Scientist: How does a nanobody grip a site where a few hydrophobic side chains lie scattered among charged and polar ones? That is the problem posed by the loops and helices of our target, a ParB-like nuclease family protein from Bacillaceae.

The target sequence is MKTLDDIILNRLRQSPPKDCSVVPGSTPVIAFGKFRSAKVATISLNPSYHEFDIVKGERRFHTLESLGITKYEEINETHKNLVLDYCERYFERPGIVYSDWFDRIADFLKKSTGYDYYDGTACHLDLSQWATLDVWGKLSSNQKKALISSSDLELLGEIIKNGQIHTLFLNGKTTSKEIFKYLNIKPQKILLRPTTKAEKTKYKVEGYVAQTDRILEMKIGRTINLIGWNTYLKYAGKDTIEILSQWVGQEIQIFKSQK

The starting nanobody is QVQLQESGGGLVQPGGSLRLSCAASGSISRFFLVGWYRQAPGKQRELVAAIFQDGNTYYADSVKGRFTISRDNAKNTVYLQMNSLKPEDTAVYYCTALEPGSDARYWGQGTQVTVSS

Modelled complex:
């Protein structure tokens, strides 16, 4: 019988795919935050290489070097516990967190849903656990296929299956479309605000909604809600944030009332 | 705004040596990574050697033991010493630098290295 921790250890021991721009010596980023008990998760394509910056003399995540080893096959239970400690306590280290990205989304989630990275009710996950030197948009199709391996998708599914997550949030049109494509999920599109000439340069605001009982072939044993939107929150104006916040809050309540 | 300029490429016989230089228009010690990629015709660009912000180095398996990366922060210059050169090392070599904290990345124009008898 394999536990989630056994699956994580096996995943950590796998070397990165060659020629895929993986940050040399990086460990796979299992999760950001309290993934075992979080109620919701944001999900993206892969971690940024910035997660392996040195901040105030500390790395955000362990490397082979910081573990004192040179090969992934050397990762043992002690190393796994060290890696997971940084993953699980990510939001408990405020001077270390990559706050440029996480704080904008945290404010949005707290306003719209009451869930928060910093209290452990939300976490962050990726389709690929490998951070890359090139941003995802610059990677080739072959590189992307290698980075989203069956092992990466198995770990994602096992985390969700063994945890408390009921909703996945997808930030931005491109991220949402790619994630739905890789997971083979067809969302319902919802028009929240049309494009209008009367508001000068107002762009349309769309939401994406789906429900699934599985991650590809892996049955989760419960229904998982997926909520995405077409605007990357970093660049969204105040009006767009208000529309999305109200809508996301409504979708959470709708999903929870169906239980 | 950082500009990178490579130099030191050329034609060399198998077994020979070359030293590539990458001069930066600003400080290089602050970057997450400064290093060298190479690209042979019809092939993907690959990372050959790098120096991370903390001074740790990386080498591709194909060049370990033959290539040495170093930096001179006072001169804002990164070096690639290439020894025991093989025809398979023939490529355009590009200097690169990655910003910490942003997505900004800089590339040089490239310098040709040709290893041929």
């Amino acid at each position: 019988m394999k536990t989630l921790d056994d699956i994580i250890l096996n995943r950590l021991r796998q070397s990165p795919p060659k020629d895929c721009s993986v940050v040399p010596g990086s460990t796979p980023v299992i999760a950001f935050g309290k993934f075992r008990s979080a109620k919701v998760a944001t999900i993206s394509l892969n971690p940024s290489y910035h997660e392996f910056d040195i901040v105030k003399g500390e790395r955000r995540f362990h490397t082979l070097e910081s573990l004192g080893i040179t090969k992934y096959e050397e990762i043992n239970e002690t190393h796994k516990n060290l890696v997971l400690d940084y993953c699980e306590r990510y939001f408990e280290r405020p001077g270390i967190v990559y706050s440029d990205w996480f704080d904008r989304i945290a404010d949005f989630l707290k306003k719209s849903t009451g869930y928060d990275y910093y209290d452990g009710t939300a976490c962050h996950l990726d389709l690929s656990q490998w951070a890359t030197l090139d941003v995802w948009g610059k990677l080739s199709s072959n590189q992307k296929k290698a980075l989203i391996s069956s092992s990466d998708l198995e770990l994602l599914g096992e985390i969700i299956k063994n945890g408390q997550i009921h909703t996945l949030f997808l930030n931005g049109k491109t991220t949402s479309k790619e994630i739905f494509k890789y997971l083979n999920i067809k969302p319902q599109k919802i028009l929240l605000r049309p494009t209008t000439k009367a508001e000068k340069t107002k762009y349309k605001v769309e939401g994406y909604v789906a429900q699934t009982d599985r991650i590809l072939e892996m049955k989760i044993g419960r229904t998982i809600n997926l909520i995405g939107w077409n605007t990357y929150l970093k660049y969204a104006g105040k009006d767009t944030i208000e529309i999305l916040s109200q809508w996301v809050g409504q979708e959470i309540q709708i999903f929870k009332s169906q239980k | 705004q950082v500009q990178l300029q490579e130099s030191g490429g050329g034609l060399v016989q198998p077994g020979g040596s070359l030293r590539l230089s990458c001069a930066a228009s600003g400080s290089i010690s602050r970057f997450f990574l400064v290093g060298w990629y190479r690209q042979a015709p019809g092939k993907q660009r690959e990372l050959v050697a790098a120096i991370f912000q903390d001074g740790n180095t990386y080498y591709a398996d194909s060049v370990k033991g033959r290539f040495t990366i170093s930096r001179d922060n006072a001169k804002n210059t990164v070096y690639l010493q290439m020894n025991s050169l093989k025809p398979e090392d023939t490529a355009v070599y590009y200097c690169t630098a990655l910003e910490p904290g942003s997505d900004a990345r800089y590339w040089g124009q490239g310098t040709q290295v040709t290893v041929s008898s």

Colleague: It has to cover the greasy spots while finding partners for the polar groups it buries. All structures and binding effects here come from computational prediction, not laboratory measurement. Numbering runs sequentially along each chain, with no antibody scheme. Mutations are always in the binder, and each variant is built on and compared with the best design so far, the reference.

Scientist: Take F52→I and Q53→N in CDR2, with S102→T in CDR3. Binder F52 rests on target P24, Q53 grazes target I54, and S102 makes backbone hydrogen bonds with target Y49 and H50. Is binding up, down, or flat?

Colleague: Up, as predicted, and this becomes the reference. Binder I52 and N53 keep those contacts, while T102 retains only the bond to target H50. In the framework, Y37 gains a hydrogen bond to target D134 and L47 meets target S21. Better seating may explain the gain, but no single mutation can take credit.

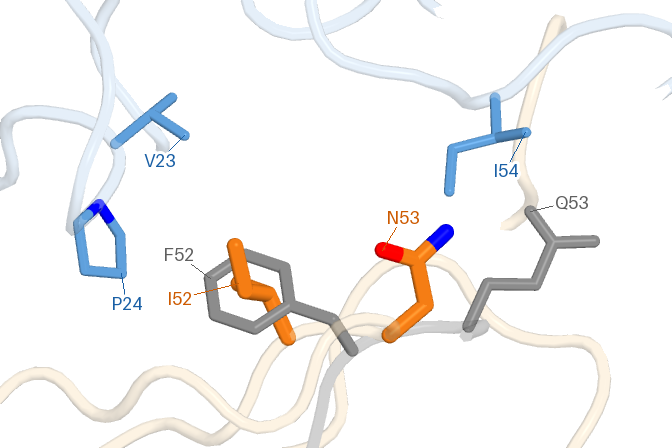
F52→I and Q53→N beside target V23, P24 and I54, with old side chains gray, new ones orange and target residues blue. The close-ups each come from a single predicted structure, whose polar contacts are dashed; the discussion ignores those that don't recur across predictions.

Scientist: Binder T57 grazes target P24, Y58 lies against target S21 and P24 and hydrogen-bonds to that serine's backbone, and T102 bonds to target H50. Do T57→Y, Y58→F and T102→Y bring stronger binding?

Colleague: No, predicted binding weakens sharply, and no reliable pose emerges. Phenylalanine lacks tyrosine's bonding hydroxyl, though either new tyrosine could also crowd the interface.

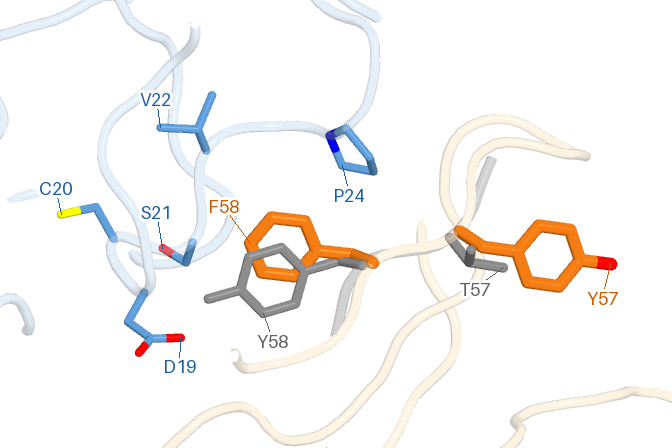
Y58→F and T57→Y on the reference pose, near target S21 and P24.

Scientist: Tell me what I52→V, Y58→F and Y59→F do to affinity. In CDR2, I52 and Y58 both contact target P24, while Y59 skims target D19.

Colleague: They lower predicted affinity greatly, leaving no dependable placement. Both variants containing Y58→F fare badly, which suggests its hydroxyl matters, but neither isolates it.

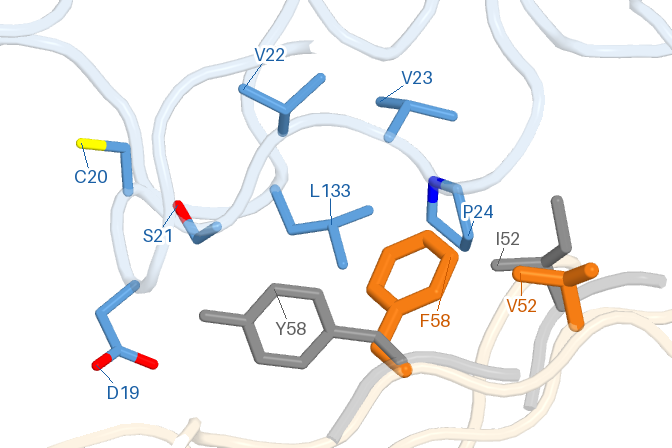
Y58→F and I52→V on the reference pose, near target S21, P24 and L133.

Scientist: N56 in CDR2 sits against target P24. My claim is that N56→S makes a better binder. Agree or disagree?

Colleague: Agree, it is predicted to bind better, and it carries forward. Serine still meets target P24. A smaller side chain may fit more comfortably, though the contacts show no clear cause.

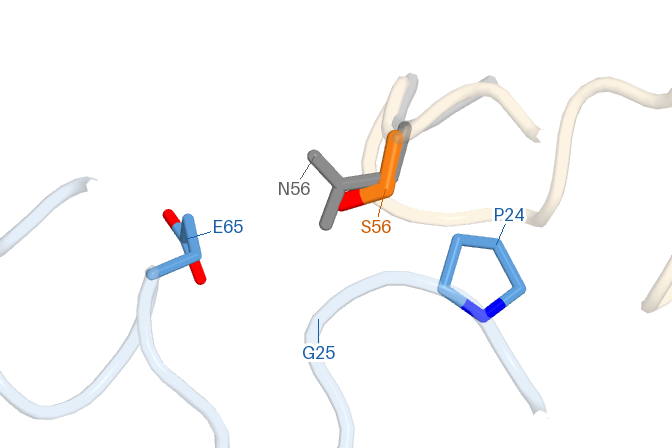
N56→S beside target P24, G25 and E65.

Scientist: F32 in CDR1 nestles among target Y49, F52, D53 and L133. Can you tell me whether F32→L damages the interface?

Colleague: Yes, predicted binding suffers badly, with no convincing pose. Leucine is hydrophobic too, so this partly aromatic patch probably needs the ring's broad, flat surface.

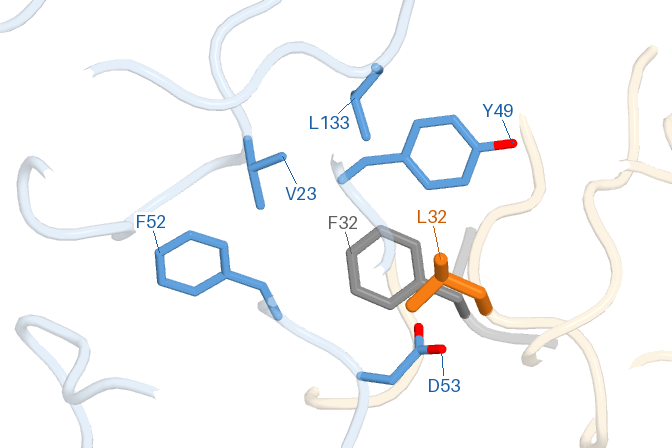
F32→L among target Y49, F52, D53 and L133.

Scientist: Can I order F32→D, L98→M and D103→Q without worrying about losing binding? Binder F32 fills that patch, while in CDR3, L98 leans on target Y49 and D103 hydrogen-bonds to target H50.

Colleague: No, binding is expected to drop steeply, and the pose is uncertain. A carboxylate replacing the ring near target D53 is my main suspect, although the other mutations may contribute.

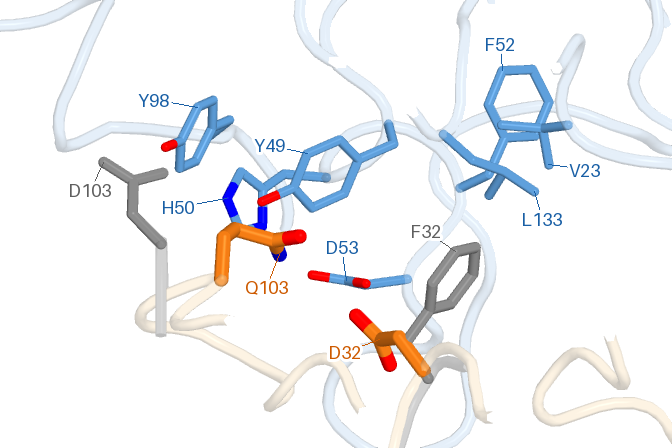
D103→Q and F32→D on the reference pose, near target Y49, H50 and D53.

Scientist: Binder S56 touches target P24. Up, down, or flat after S56→R?

Colleague: Far down in the prediction, without a trustworthy pose. Arginine may be too long for this spot, and it adds a charge to accommodate.

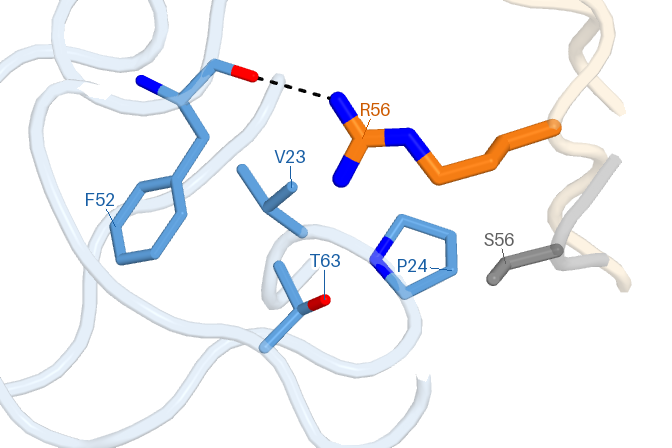
S56→R near target V23, P24, F52 and T63.

Scientist: L33 in CDR1 lies against target L133. Does L33→K strengthen binding?

Colleague: No, modelled binding weakens greatly, and no clear placement remains. Replacing a leucine pairing with lysine probably pushes a charge against a nonpolar surface.

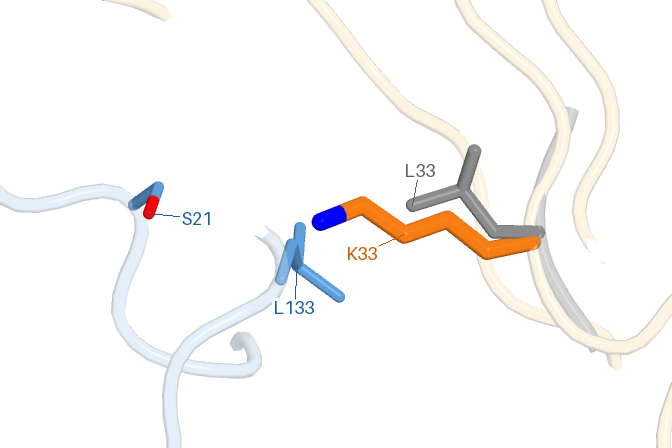
L33→K on the reference pose, beside target S21 and L133.

Scientist: Binder Y59 has no consistent partner now, L98 touches target Y49, and D103 bonds to target H50. Tell me what Y59→R, L98→S and D103→E do to affinity.

Colleague: They leave computed affinity about unchanged, so the reference stays. Binder S98 touches and hydrogen-bonds to target Y49, E103 forms a salt bridge with target K234, and F32 loses target L133. The gains and losses may cancel.

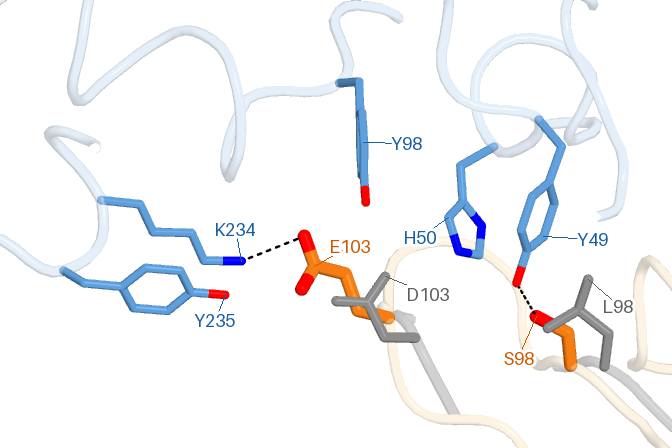
D103→E and L98→S near target Y49, H50 and K234.

Scientist: D54 in CDR2 forms a salt bridge with target R59 but sits near the like-charged target E65. I claim D54→N binds better. Agree or disagree?

Colleague: Disagree; it is predicted to bind worse. Binder N54 bonds to the backbone of target F52 and touches target I54. The pose shifts, adding contacts with target V23 and P24 but breaking framework contacts with target D134 and S21, apparently a poor trade.

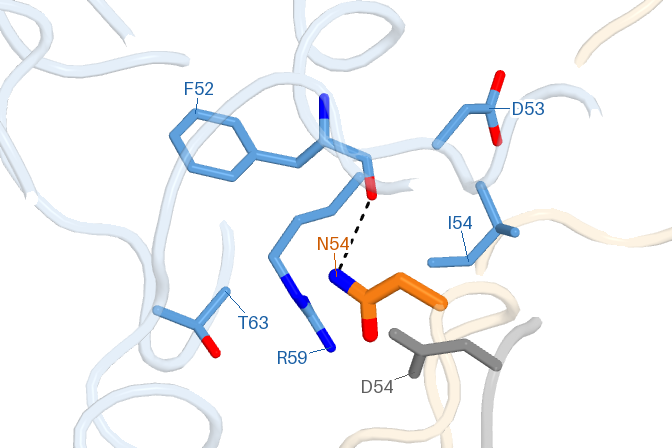
D54→N near target F52, I54 and R59, with the old binder laid onto the new pose.

Scientist: Would F32→L, I52→G and S56→G damage the interface? Binder F32 occupies the patch around target Y49, while I52 and S56 meet target P24.

Colleague: Yes, modelled binding suffers severely, with no reliable pose. F32→L is already very costly alone, and the glycines probably remove packing and loosen CDR2.

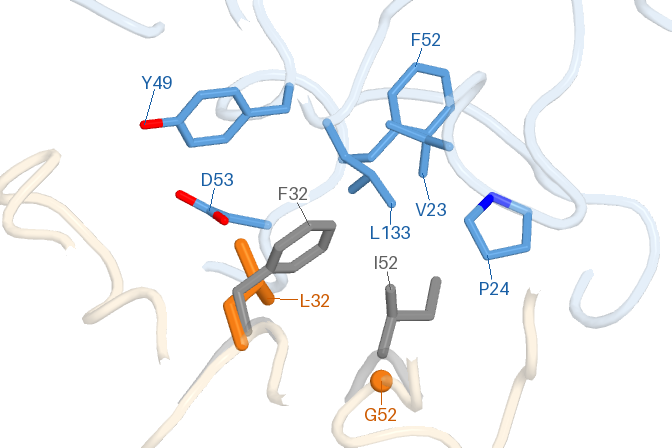
F32→L and I52→G on the reference pose, near target P24, Y49 and F52.

Scientist: Can I safely order F32→L, A50→V and G101→E? Beyond the ring's contacts, binder A50 brushes target L133, and G101 makes backbone hydrogen bonds with target H50 and D53.

Colleague: No, predicted binding drops heavily, and the placement is unresolved. Losing the ring could account for that, so we learn little about the other two mutations.

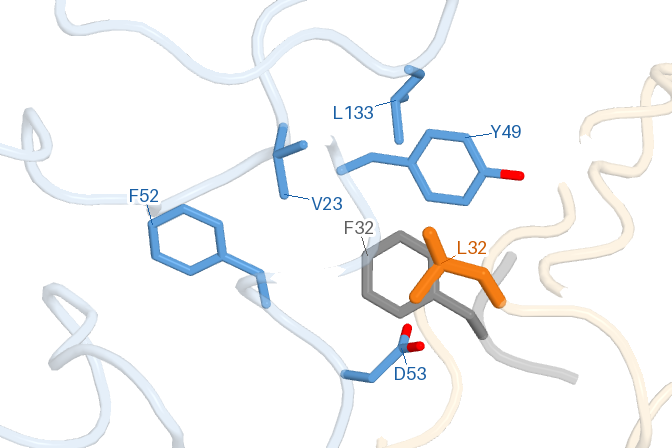
F32→L beside target V23, Y49, F52, D53 and L133.

Scientist: Binder D54 pairs with target R59, and G101 and T102 both make backbone bonds with target H50. Up, down, or flat after D54→Y, G101→Y and T102→G?

Colleague: Far down, as computed, with no credible pose. Two bulky rings may crowd the site, or relocating the glycine may reshape CDR3; the effects can't be separated.

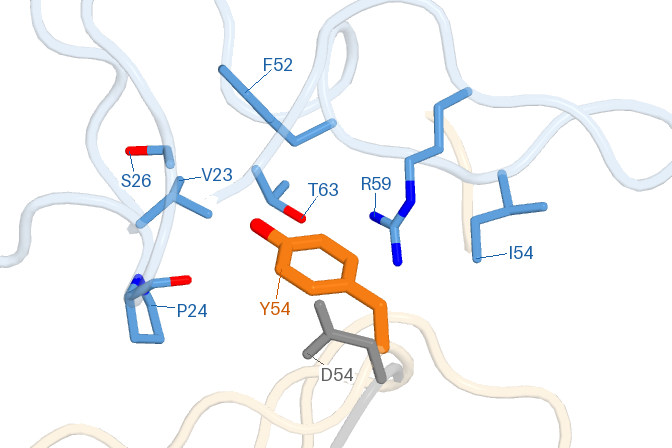
D54→Y on the reference pose, near target I54, R59 and T63.

Scientist: P100 in CDR3 only grazes target D53. Does P100→S bring stronger binding?

Colleague: Yes, stronger binding is predicted, making this the reference. Binder S100 and N53 both gain hydrogen bonds to target D53, while G101 and T102 lose their backbone bonds with target H50. Satisfying the carboxylate, which proline cannot do, plausibly outweighs those losses.

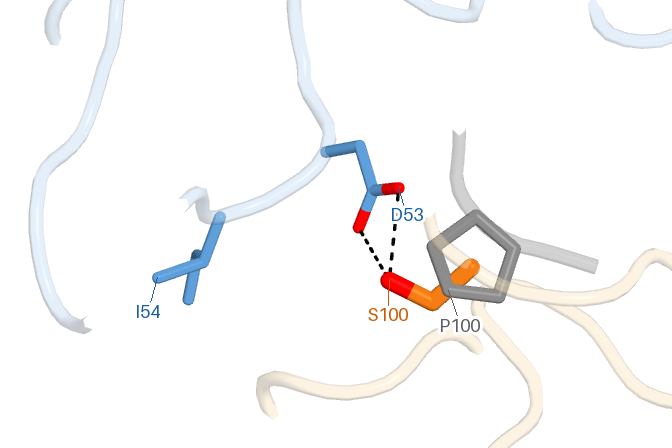
P100→S beside target D53 and I54.

Scientist: Binder D54 still pairs with target R59, close to target E65. Tell me what D54→I does to affinity.

Colleague: It leaves predicted affinity about the same, so aspartate stays. Isoleucine rests against target T63. That packing, plus relief from repulsion, may offset the lost salt bridge. Asparagine also removes the charge yet fares worse, perhaps because it shifts the pose.

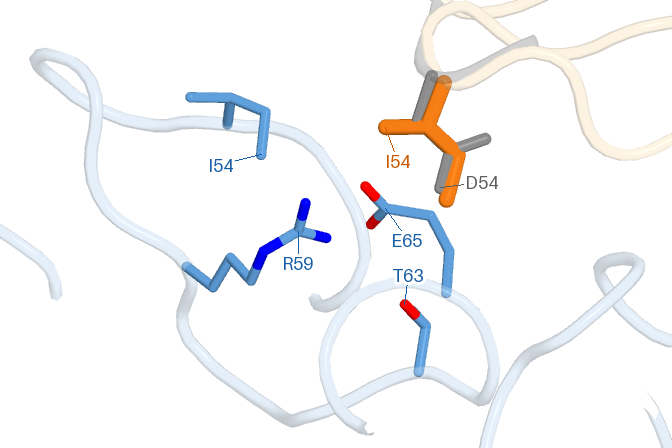
D54→I near target I54, R59, T63 and E65.

Scientist: Binder S56 still rests on target P24. I claim S56→T binds better. Agree or disagree?

Colleague: Disagree; its predicted binding is much worse. Threonine only skims target P24 and E65. Binder F32 and L47 lose target L133, and Y58 loses its bond to target S21. Branching so near the backbone may lever the surfaces apart.

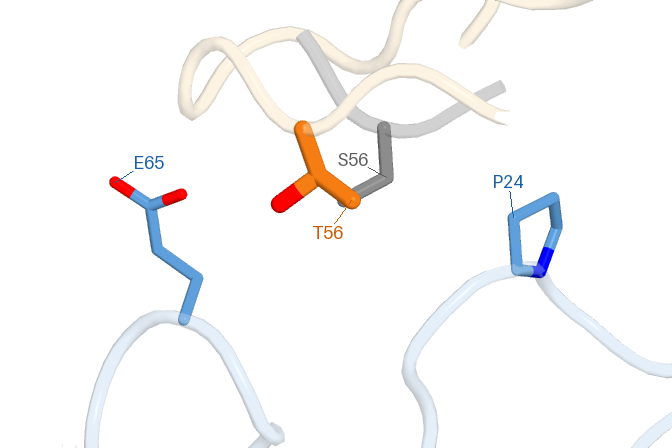
S56→T beside target P24 and E65.

Scientist: Binder N53 hydrogen-bonds to target D53. Can you tell me whether N53→A damages the interface?

Colleague: Yes, binding is expected to suffer. Alanine loses that bond and just brushes target I54, and binder L47 loses target L133. Binder T102 regains its bond to target H50 and R105 pairs with target D134, but these seem insufficient to compensate.

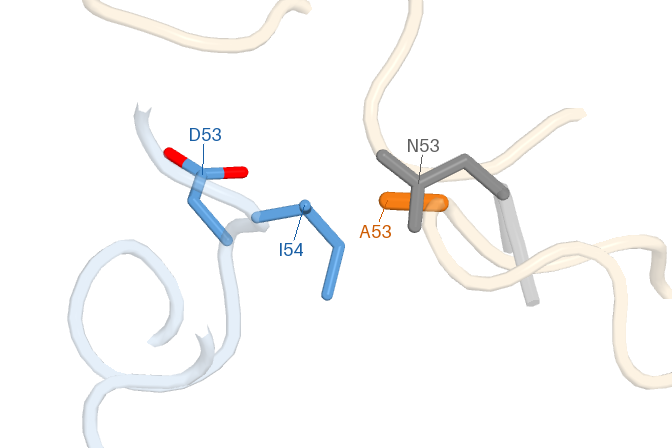
N53→A beside target D53 and I54.

Scientist: Which design comes out best overall?

Colleague: The one carrying F52→I, Q53→N, N56→S, P100→S and S102→T. It is predicted to bind far better than the start, with a confidently modelled interface.

Its sequence is QVQLQESGGGLVQPGGSLRLSCAASGSISRFFLVGWYRQAPGKQRELVAAIINDGSTYYADSVKGRFTISRDNAKNTVYLQMNSLKPEDTAVYYCTALESGTDARYWGQGTQVTVSS

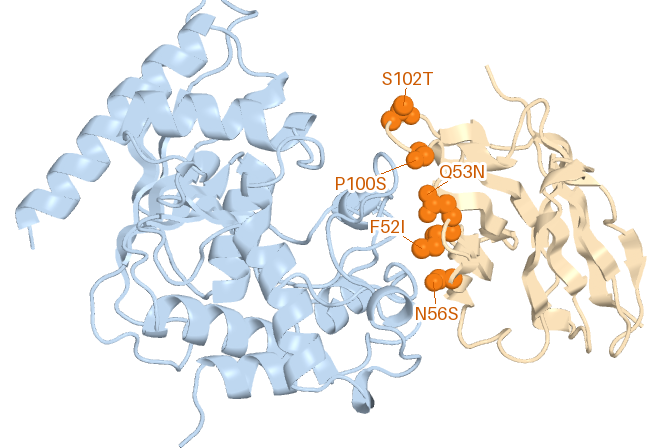
The final complex, with the target pale blue, the binder pale orange and side chains that differ from the start as orange spheres.

Scientist: So what does this target want from a binder?

Colleague: The predictions favor an aromatic ring at binder position 32 against target Y49 and F52, and leucine at 33 against target L133. Around target P24, they favor hydrophobic I52, small, unbranched S56 and probably Y58 with its hydroxyl. Target D53 suits compact hydrogen-bond donors at binder positions 53 and 100, while framework Y37 and L47 extend the interface to target D134 and S21.

There is some latitude: binder position 54 accepts aspartate or isoleucine, and 59, 98 and 103 tolerate one joint change. The predictions argue against leucine at 32, lysine at 33, alanine at 53, asparagine at 54, and arginine or threonine at 56. Even a conservative swap can be costly where the fit appears close.